# Building an antibody interface on a DUF5348 domain

## The surface and the starting antibody

The antibody covers a mixed patch of the target, a DUF5348 domain-containing protein from Eubacteriales. Strands in this patch display tyrosines, a tryptophan, a lysine and an aspartate. The loops beside them add a proline, acidic residues, a valine and an isoleucine, so the binder meets aromatic, charged and greasy ground close together.

Target sequence: MKKALQIEYEPERDRLTLDGWDIHCGQPLEVLLPDQLNGGTWREISIEYSYAKGWYIPGHQEVNPIGLWAREREV

Starting design, heavy and light variable domains: VH: EVQLVQSGAEVKKPGESLKISCKGSGYDFTYYYIHWVRQAPGQRLEWMGSIDTDDGATAYNQKFKDRFVFSLDTSVSTAYLQISSLKAEDTAVYYCARQNNGFLLYWGQGTTVTVSS VL: DIQMTQSPSSVSASVGDRVTITCSASQGIVYYLNWYQQKPGKAPKLLIYHASNLLSGVPSRFSGSGSGTDFTLTISSLQPEDFATYYCQYLYDDLGTFGGGTKLEIK

Predicted complex (target, then binder):
Amino acid sequence: MKKALQIEYEPERDRLTLDGWDIHCGQPLEVLLPDQLNGGTWREISIEYSYAKGWYIPGHQEVNPIGLWAREREV
Amino acid sequence: EVQLVQSGAEVKKPGESLKISCKGSGYDFTYYYIHWVRQAPGQRLEWMGSIDTDDGATAYNQKFKDRFVFSLDTSVSTAYLQISSLKAEDTAVYYCARQNNGFLLYWGQGTTVTVSS
Amino acid sequence: DIQMTQSPSSVSASVGDRVTITCSASQGIVYYLNWYQQKPGKAPKLLIYHASNLLSGVPSRFSGSGSGTDFTLTISSLQPEDFATYYCQYLYDDLGTFGGGTKLEIK
């Protein structure tokens, strides 16, 4: 069972990390997305980067990846 | 270490032109937008616009769409701000800054431009 | 076209005071709001990004809050070195807009 940890960000490297490891674009993760009804819902997503938008979750532009609870997908 | 180094101060007369350089080092220059920000003496920061260092696409604040041109020379990791037909009100400090994930962490030292008769 | 309205334009306060600066956007901007400190003759210095994230090395007395249209920068216990002008900035995609600035004077 993978522990959930908060996504961290290193501004000087411009890198997101989980448990000290760089998160790669397209890497599948489960993150706890906000949900007013349930206090959050675990979703399988990937995090992407664009030069204009920076780090983002496709389809969830309102959600900042930094500080989200995330875990690696169970195999 | 990431640095943005701007060209030196300019003293100009009305009607002249100038070109300010902003050289980036310590990173892959084409991966990050460059923004230009103006500050007239004693005044607030004004966003002038940005340039995509990968393809050269520009976005200008409407106030600065006339006489102000952003350009690049990626072979020397440098962004440029060209100002033509200088006016006294162009007297200001001009900053370049690198966009990081929706914020401006790295700034040039500023280029002071004085336009006077 | 998004406008940033920052208030107050100036504030005078004593060491140890709690200071709050506000920034309002003309439209919802989610969390794309940054705070900068600028001292005379210097380039602006980032304090807080994405509304509430404190840059490493910035003292913990600085905090940011808000989302949508209304944002605040708070200094919980003012120090002498906090004399400066503070700017909010919306930055999203290839567009950025600064607030009008707040000059903080220490008494």

Residues are numbered sequentially along each chain, not by an antibody scheme. Nothing here was tested in the laboratory: the structures and the effects on binding are all model predictions. Each design is compared with the baseline, meaning the best design so far. Where two mutations are made together, their effects cannot be separated by that design alone.

In the starting model, heavy Tyr31, Tyr33 and Asp54 lie against target Tyr51, while the third heavy loop reaches Tyr9, Pro11, Glu12 and Trp55. The light chain covers Gln61 to Asn64 and also touches Pro11 and Lys53.

## The first loops of both chains

The first design combines heavy Tyr106Lys with light Tyr31Asp. Heavy Tyr106 only grazes target Glu12, whereas light Tyr31 lies against Val63 and Asn64. The pair is predicted to be strongly deleterious, and the baseline stands. The model is too uncertain to show where either new side chain settles. A plausible reason is that Asp gives up the aromatic surface that covered Val63.

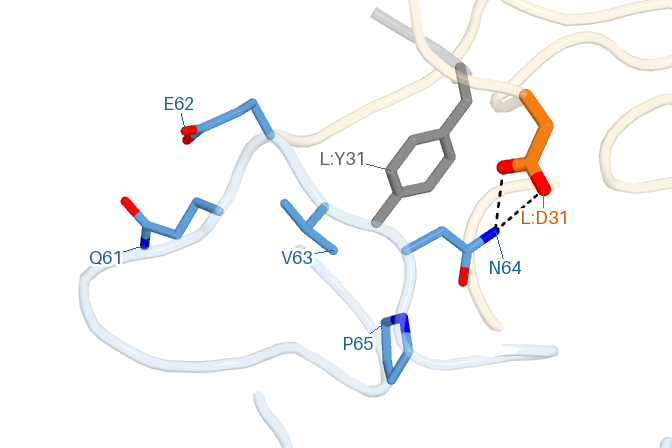
Light Tyr31Asp near target Gln61, Glu62, Val63, Asn64 and Pro65, with the old side chain gray, the new one orange and the target blue. Only one of the repeated predictions is pictured each time, with dashes for its possible hydrogen bonds; the description keeps to bonds found in a majority of the models.

Next come heavy Tyr33Ala and light Tyr31Phe. Heavy Tyr33 packs against target Tyr51 and Ala52; light Tyr31 again covers Val63 and Asn64. This design outperforms the baseline in silico, so both mutations are carried forward. Ala33 still touches Tyr51, and Phe31 keeps both of its neighbors. Around them, the backbones of heavy Thr30 and Asp54 gain hydrogen bonds to Tyr51, and heavy Asp52 packs there too. Heavy Tyr31 loses its packing on Tyr51, and Gln99 loses its side-chain bond to the backbone of Ala52. The smaller Ala may let the neighboring loops settle closer to Tyr51.

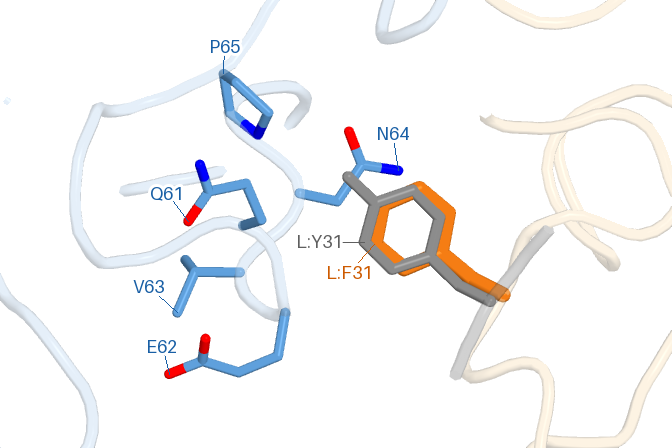
Light Tyr31Phe beside target Gln61, Glu62, Val63, Asn64 and Pro65.

Heavy Leu105Phe and light Tyr32Ser are tried on the new baseline. Leu105 packs on target Glu12, and the side chain of light Tyr32 hydrogen-bonds to the backbone of Gln61. Together the mutations are predicted to be deleterious, and neither is kept. Phe105 still covers Glu12, and light Phe31 adds contact with Glu62, but Ser32 holds no lasting contact. Ser is probably too short to replace the bond made by Tyr.

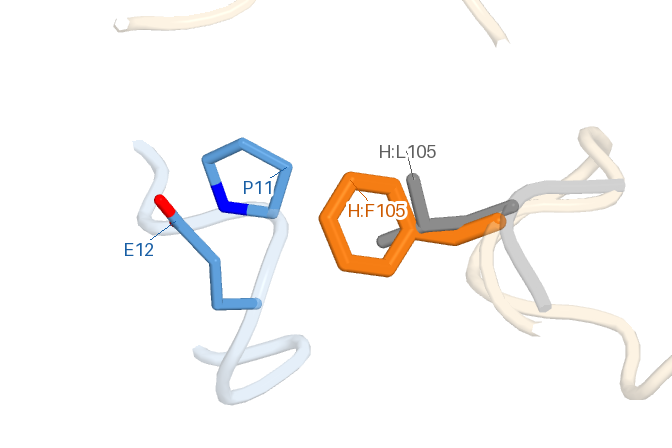
Heavy Leu105Phe with target Pro11 and Glu12.

Another design pairs heavy Tyr31Asp with light Asn53Lys. Both old residues sit at the margin: heavy Tyr31 near target Tyr49 and Tyr51, light Asn53 near Asn64 and Ile66. The prediction is beneficial, and both mutations join the baseline. Heavy Asp31 stays marginal, while light Lys53 now packs on Ile66. The longer, partly nonpolar Lys chain may cover Ile66 better, though the gain cannot be assigned to it alone.

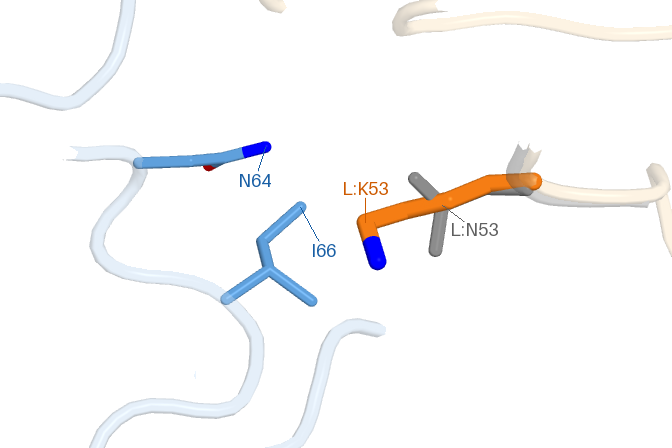
Light Asn53Lys near target Asn64 and Ile66.

Heavy Tyr32Glu is then combined with light Phe31Tyr. Heavy Tyr32 packs on target Asp14 and hydrogen-bonds to it; light Phe31 rests on Val63 and Asn64. This design underperforms in silico, leaving the baseline unchanged. Light Tyr31 preserves the old packing. Heavy Glu32 bonds to Tyr49 but sits close to Asp14, a residue of like charge, and repulsion there is the likeliest cost. Elsewhere, heavy Asn100 starts packing on Asp14, the Asp54 backbone loses its bond to Tyr51, and light Tyr32 switches its bond from the backbone of Gln61 to that of target Lys53.

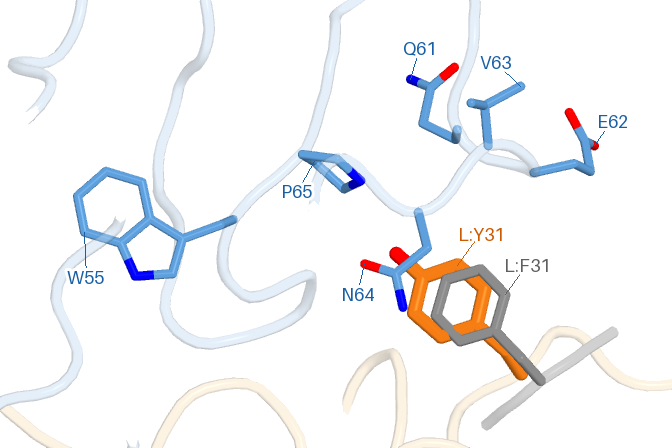
Light Phe31Tyr among target Trp55, Gln61, Glu62, Val63, Asn64 and Pro65.

## Around target Tyr51, Lys53 and Tyr9

Attention moves to heavy Asp54Lys with light Tyr92Phe. Heavy Asp54 packs on target Tyr51 and bonds to it through its backbone, while light Tyr92 packs on target Lys53. The combination is predicted to be deleterious and is dropped. Heavy Lys54 still packs on Tyr51 but no longer makes the backbone bond; light Phe92 keeps its place on Lys53. The lost hydrogen bond is a reasonable explanation.

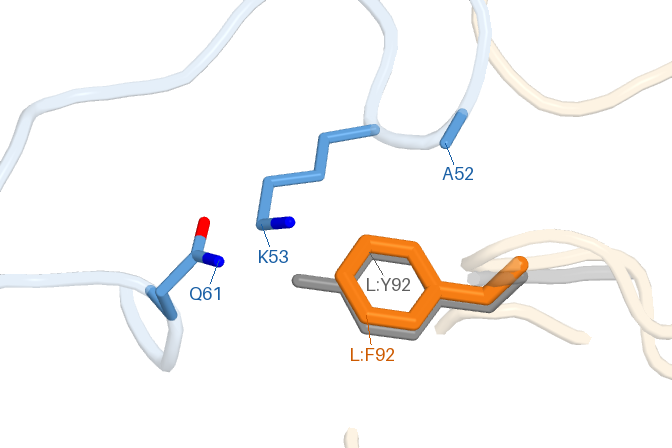
Light Tyr92Phe beside target Ala52, Lys53 and Gln61.

Heavy Ala33Trp and light Ser56Tyr both add bulk. Ala33 packs on target Tyr51, and Ser56 lies at the edge of Glu12. In silico, this design underperforms the baseline by a wide margin, and neither mutation is retained. Trp33 reaches both Tyr51 and Ala52, yet Tyr56 finds no stable partner, and the backbone bonds from heavy Thr30 and Asp54 to Tyr51 disappear. Trp is probably too large here, winning packing at the expense of its neighbors' bonds.

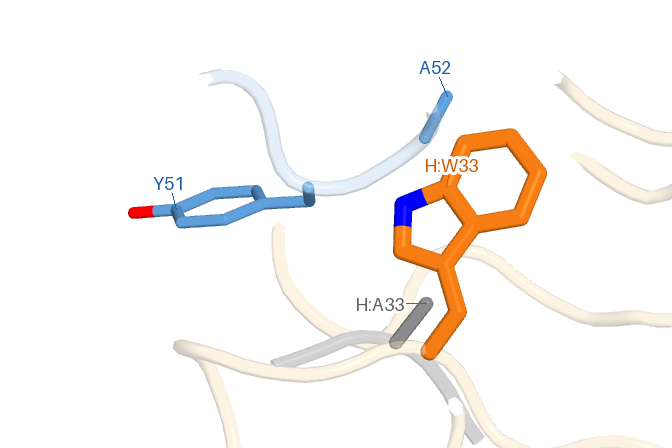
Heavy Ala33Trp with target Tyr51 and Ala52.

Heavy Tyr106Phe is paired with light Tyr49Arg. In this baseline the side chain of heavy Tyr106 hydrogen-bonds to the backbone of target Glu12, and light Tyr49 packs on Tyr9 and Pro11. The result is predicted to be strongly deleterious, so the baseline remains. No trustworthy contacts can be read for either replacement. One likely problem is that Arg exchanges an aromatic ring for a charged, flexible chain beside Tyr9 and Pro11.

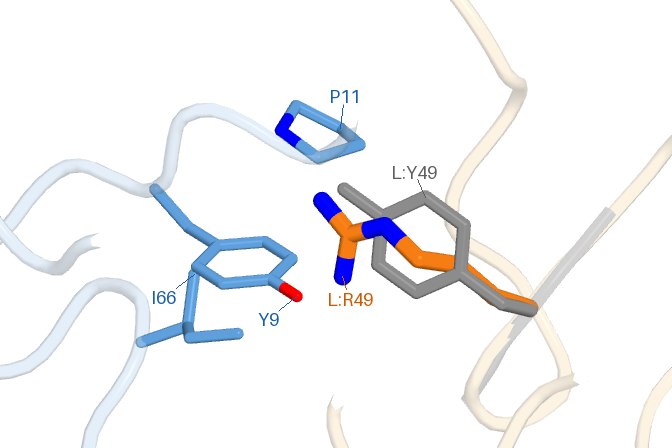
Light Tyr49Arg near target Tyr9, Pro11 and Ile66.

## The third heavy loop and its neighbors

Heavy Gly102Thr is introduced with light Val30Ala. Gly102 has no stable target contact, whereas light Val30 packs on Glu62. The pair is predicted to be beneficial, and both mutations enter the baseline. Thr102 now packs on target Lys53, and Ala30 still touches Glu62. Heavy Asn100 gains packing on Asp14; Asn101 gains a side-chain bond to Tyr9 and a backbone bond to Asp14, while heavy Tyr32 loses its bond to Asp14. Thr likely helps by supplying a side chain where Gly has none, though Val30Ala could contribute.

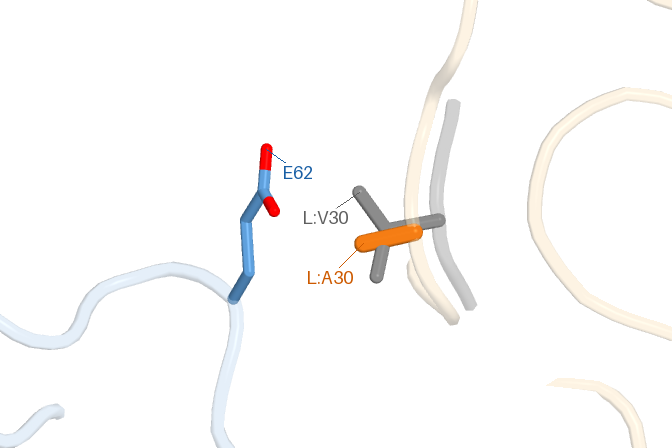
Light Val30Ala beside target Glu62.

Heavy Asn100Thr and light Lys53Asn follow. The side chain of Asn100 bonds to the backbone of target Pro11 and packs on Asp14; light Lys53 packs on Ile66. The outcome is neutral, with the design about level with the baseline, which is kept. Thr100 retains the Asp14 packing but not the Pro11 bond, and light Asn53 only skims Ile66. Heavy Phe103 also loses packing on Pro11, and Leu105 on Glu12. The contacts do not explain why so many losses cost so little.

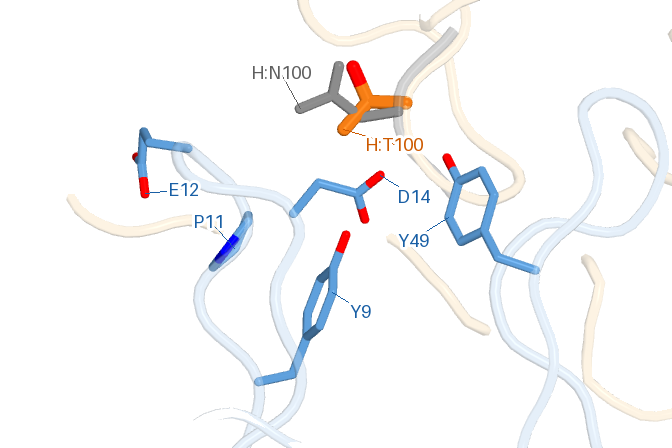
Heavy Asn100Thr near target Tyr9, Pro11, Glu12, Asp14 and Tyr49.

Two heavy mutations, Thr53Leu and Thr102Leu, are tested together. Thr53 lies at the fringe of target Tyr51, and Thr102 packs on target Lys53. The model rates them deleterious, and the baseline holds. Leu53 has no stable contact. Leu102 packs on Lys53 and Gly54, and light Asp93 gains a salt bridge with Lys53. Against that, the Asp54 backbone loses its bond to Tyr51, and Asn101 loses its side-chain bond to Tyr9 and backbone bond to Tyr49. The bulkier Leu side chains may disturb these polar contacts.

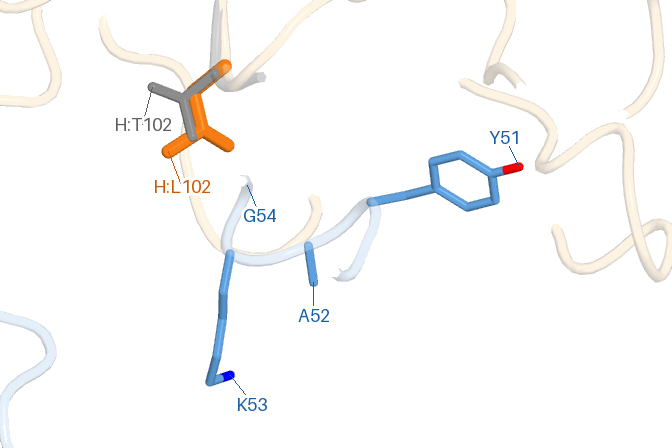
Heavy Thr102Leu among target Tyr51, Ala52, Lys53 and Gly54.

On the light chain, Tyr49Phe and Tyr92Phe each remove a hydroxyl. Tyr49 packs on target Tyr9 and Pro11, and Tyr92 on Lys53. The prediction is neutral, and the baseline does not change. Phe49 keeps both contacts; Phe92 keeps Lys53 and adds Gln61. The aromatic rings probably do most of the work at these positions.

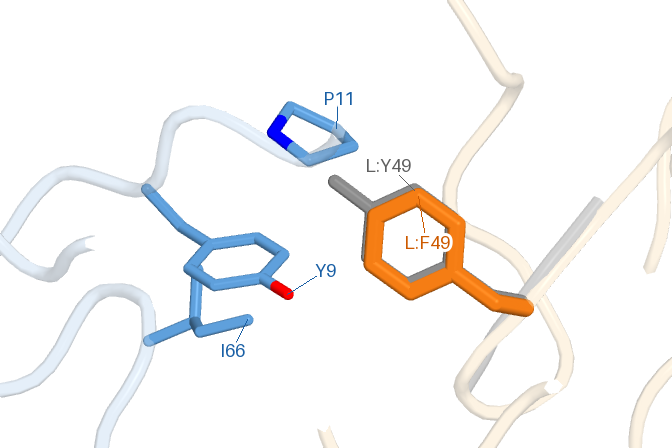
Light Tyr49Phe with target Tyr9, Pro11 and Ile66.

Heavy Asp31Thr and Asn100Leu come next. Asp31 sits loosely by target Tyr51, while Asn100 bonds to the Pro11 backbone and packs on Asp14. This design underperforms in silico and is set aside. Thr31 remains peripheral, and Leu100 packs on Pro11 and Asp14 without the hydrogen bond. Heavy Tyr32 regains its bond to Asp14 and packs on Tyr49, but the backbone bond from Asp54 to Tyr51 is lost, as are those from Asn101 to Tyr9 (side chain) and Asp14 (backbone). Thr100 also lacked the Pro11 bond without a predicted penalty, so the trouble with Leu may be its wholly nonpolar side chain beside charged Asp14.

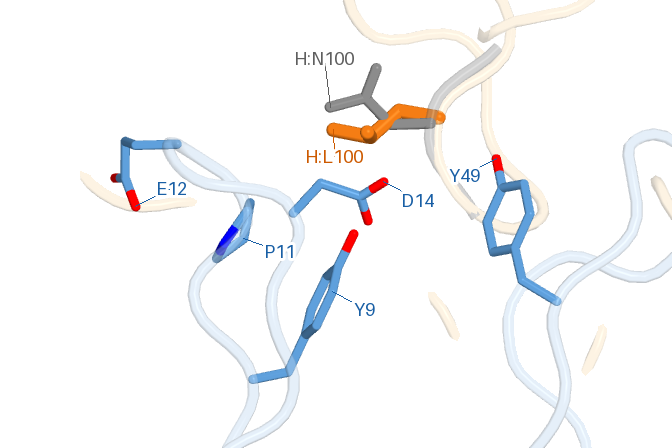
Heavy Asn100Leu near target Tyr9, Pro11, Glu12, Asp14 and Tyr49.

Heavy Asn100Arg and Asn101Val alter adjacent residues. Asn100 has the contacts just described. Asn101 packs on target Tyr9 and Trp55, its side chain bonds to Tyr9 and the backbone of Trp55, and its own backbone bonds to Asp14 and Tyr49. The double mutation is predicted to be strongly deleterious, and the baseline is retained. The new interface cannot be modelled with confidence. Val cannot make the side-chain hydrogen bonds of Asn, which may be a major cost, although Arg100 could also contribute.

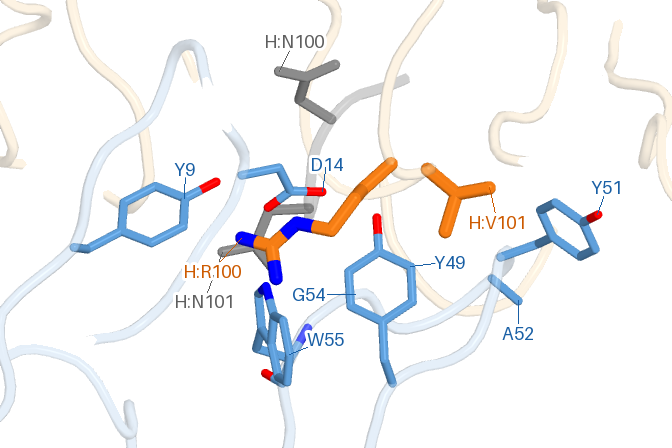
Heavy Asn101Val and Asn100Arg, laid onto the earlier design's pose, with target Tyr9, Asp14, Tyr49, Tyr51, Ala52, Gly54 and Trp55.

## The light-chain edge and heavy Tyr106

Light Tyr32Arg is joined by light Asp94Asn. Light Tyr32 holds the backbone of target Gln61 through its side chain, and Asp94 lightly touches Ala52. The design is predicted to be neutral, so the baseline stays in place. Arg32 makes the same bond to Gln61, and Asn94 remains peripheral. Heavy Tyr32 gains a bond to the backbone of Arg13, while heavy Asn101 loses its side-chain bond to Tyr9 and backbone bond to Tyr49. A long polar side chain seems able to stand in for light Tyr32.

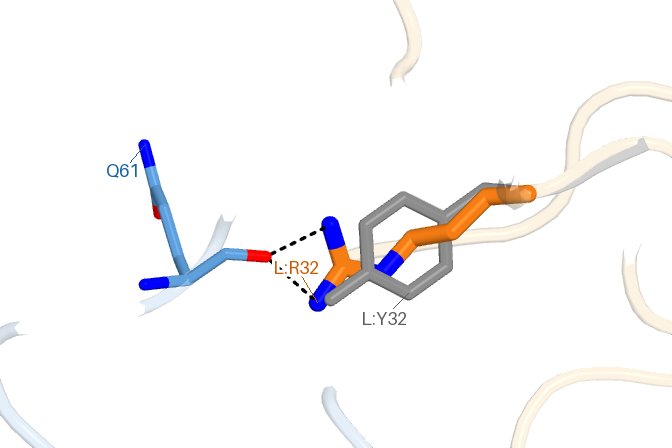
Light Tyr32Arg beside target Gln61.

Heavy Tyr106Ala and light Ser56Ala trim two side chains that both sit at the edge of target Glu12. Their combined effect is neutral, and the baseline is again unchanged. Neither Ala keeps a stable contact. There was probably little contact to lose.

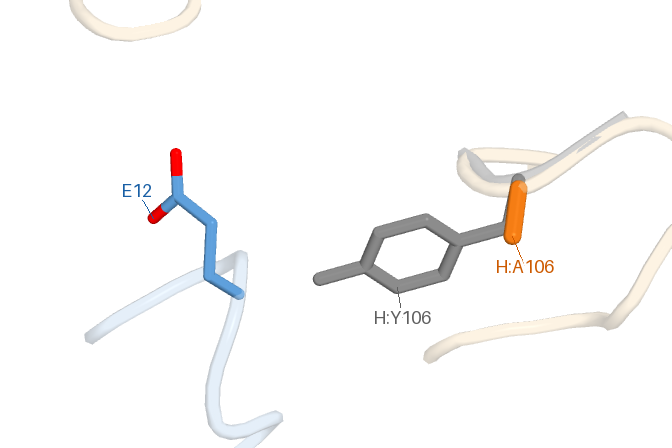
Heavy Tyr106Ala near target Glu12.

## The best design

The final baseline is the best design overall, and it is predicted to be far better than the start. It carries heavy Tyr31Asp, Tyr33Ala and Gly102Thr, with light Val30Ala, Tyr31Phe and Asn53Lys.

Best design, heavy and light variable domains: VH: EVQLVQSGAEVKKPGESLKISCKGSGYDFTDYAIHWVRQAPGQRLEWMGSIDTDDGATAYNQKFKDRFVFSLDTSVSTAYLQISSLKAEDTAVYYCARQNNTFLLYWGQGTTVTVSS VL: DIQMTQSPSSVSASVGDRVTITCSASQGIAFYLNWYQQKPGKAPKLLIYHASKLLSGVPSRFSGSGSGTDFTLTISSLQPEDFATYYCQYLYDDLGTFGGGTKLEIK

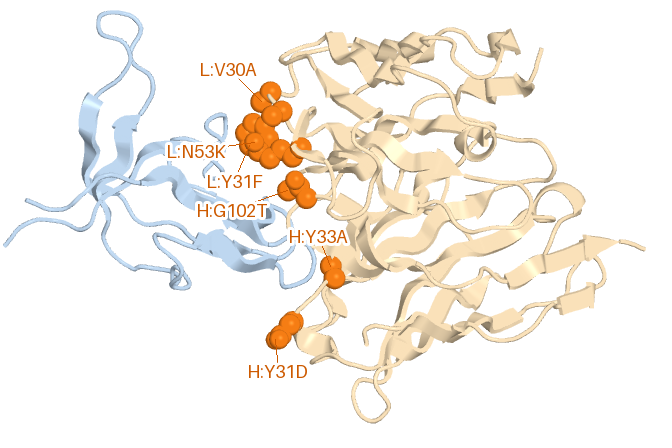
The whole final complex, with the target pale blue, the binder pale orange and the side chains that differ from the start shown as orange spheres.

## What this target wants from a binder

The predictions favor a small residue at heavy 33, where Ala leaves the neighboring loops bonded to target Tyr51 and Trp does not. Asp54 is worth keeping: its backbone bond to Tyr51 is missing from several of the weaker designs, though always alongside other changes. Near target Asp14, heavy Tyr32 looks suitable and an acid does not.

In the third heavy loop, Asn101 appears central because it contacts Tyr9, Asp14, Tyr49 and Trp55, but its replacement was only modelled together with Asn100Arg. Position 100 tolerates Asn or Thr, while Leu appears only in a weaker design. At 102, Thr is favored over Gly, with some doubt because each change there had a partner.

The light chain should present aromatic rings at 31, 49 and 92. Phe or Tyr keeps the packing at each, whereas Asp31 and Arg49 occur in designs that fare much worse. Light 32 needs a side chain long enough to bond to the backbone of Gln61, which Tyr and Arg manage and Ser does not. Light 53 is more forgiving: Lys covers Ile66, but a return to Asn, paired with heavy Asn100Thr, is neutral.

Heavy 106 and light 56 tolerate Ala together, so they offer room for change, though not necessarily for larger or charged groups. Above all, the predictions advise against adding bulk around Tyr51, negative charge beside Asp14, or nonpolar side chains where Asn makes hydrogen bonds.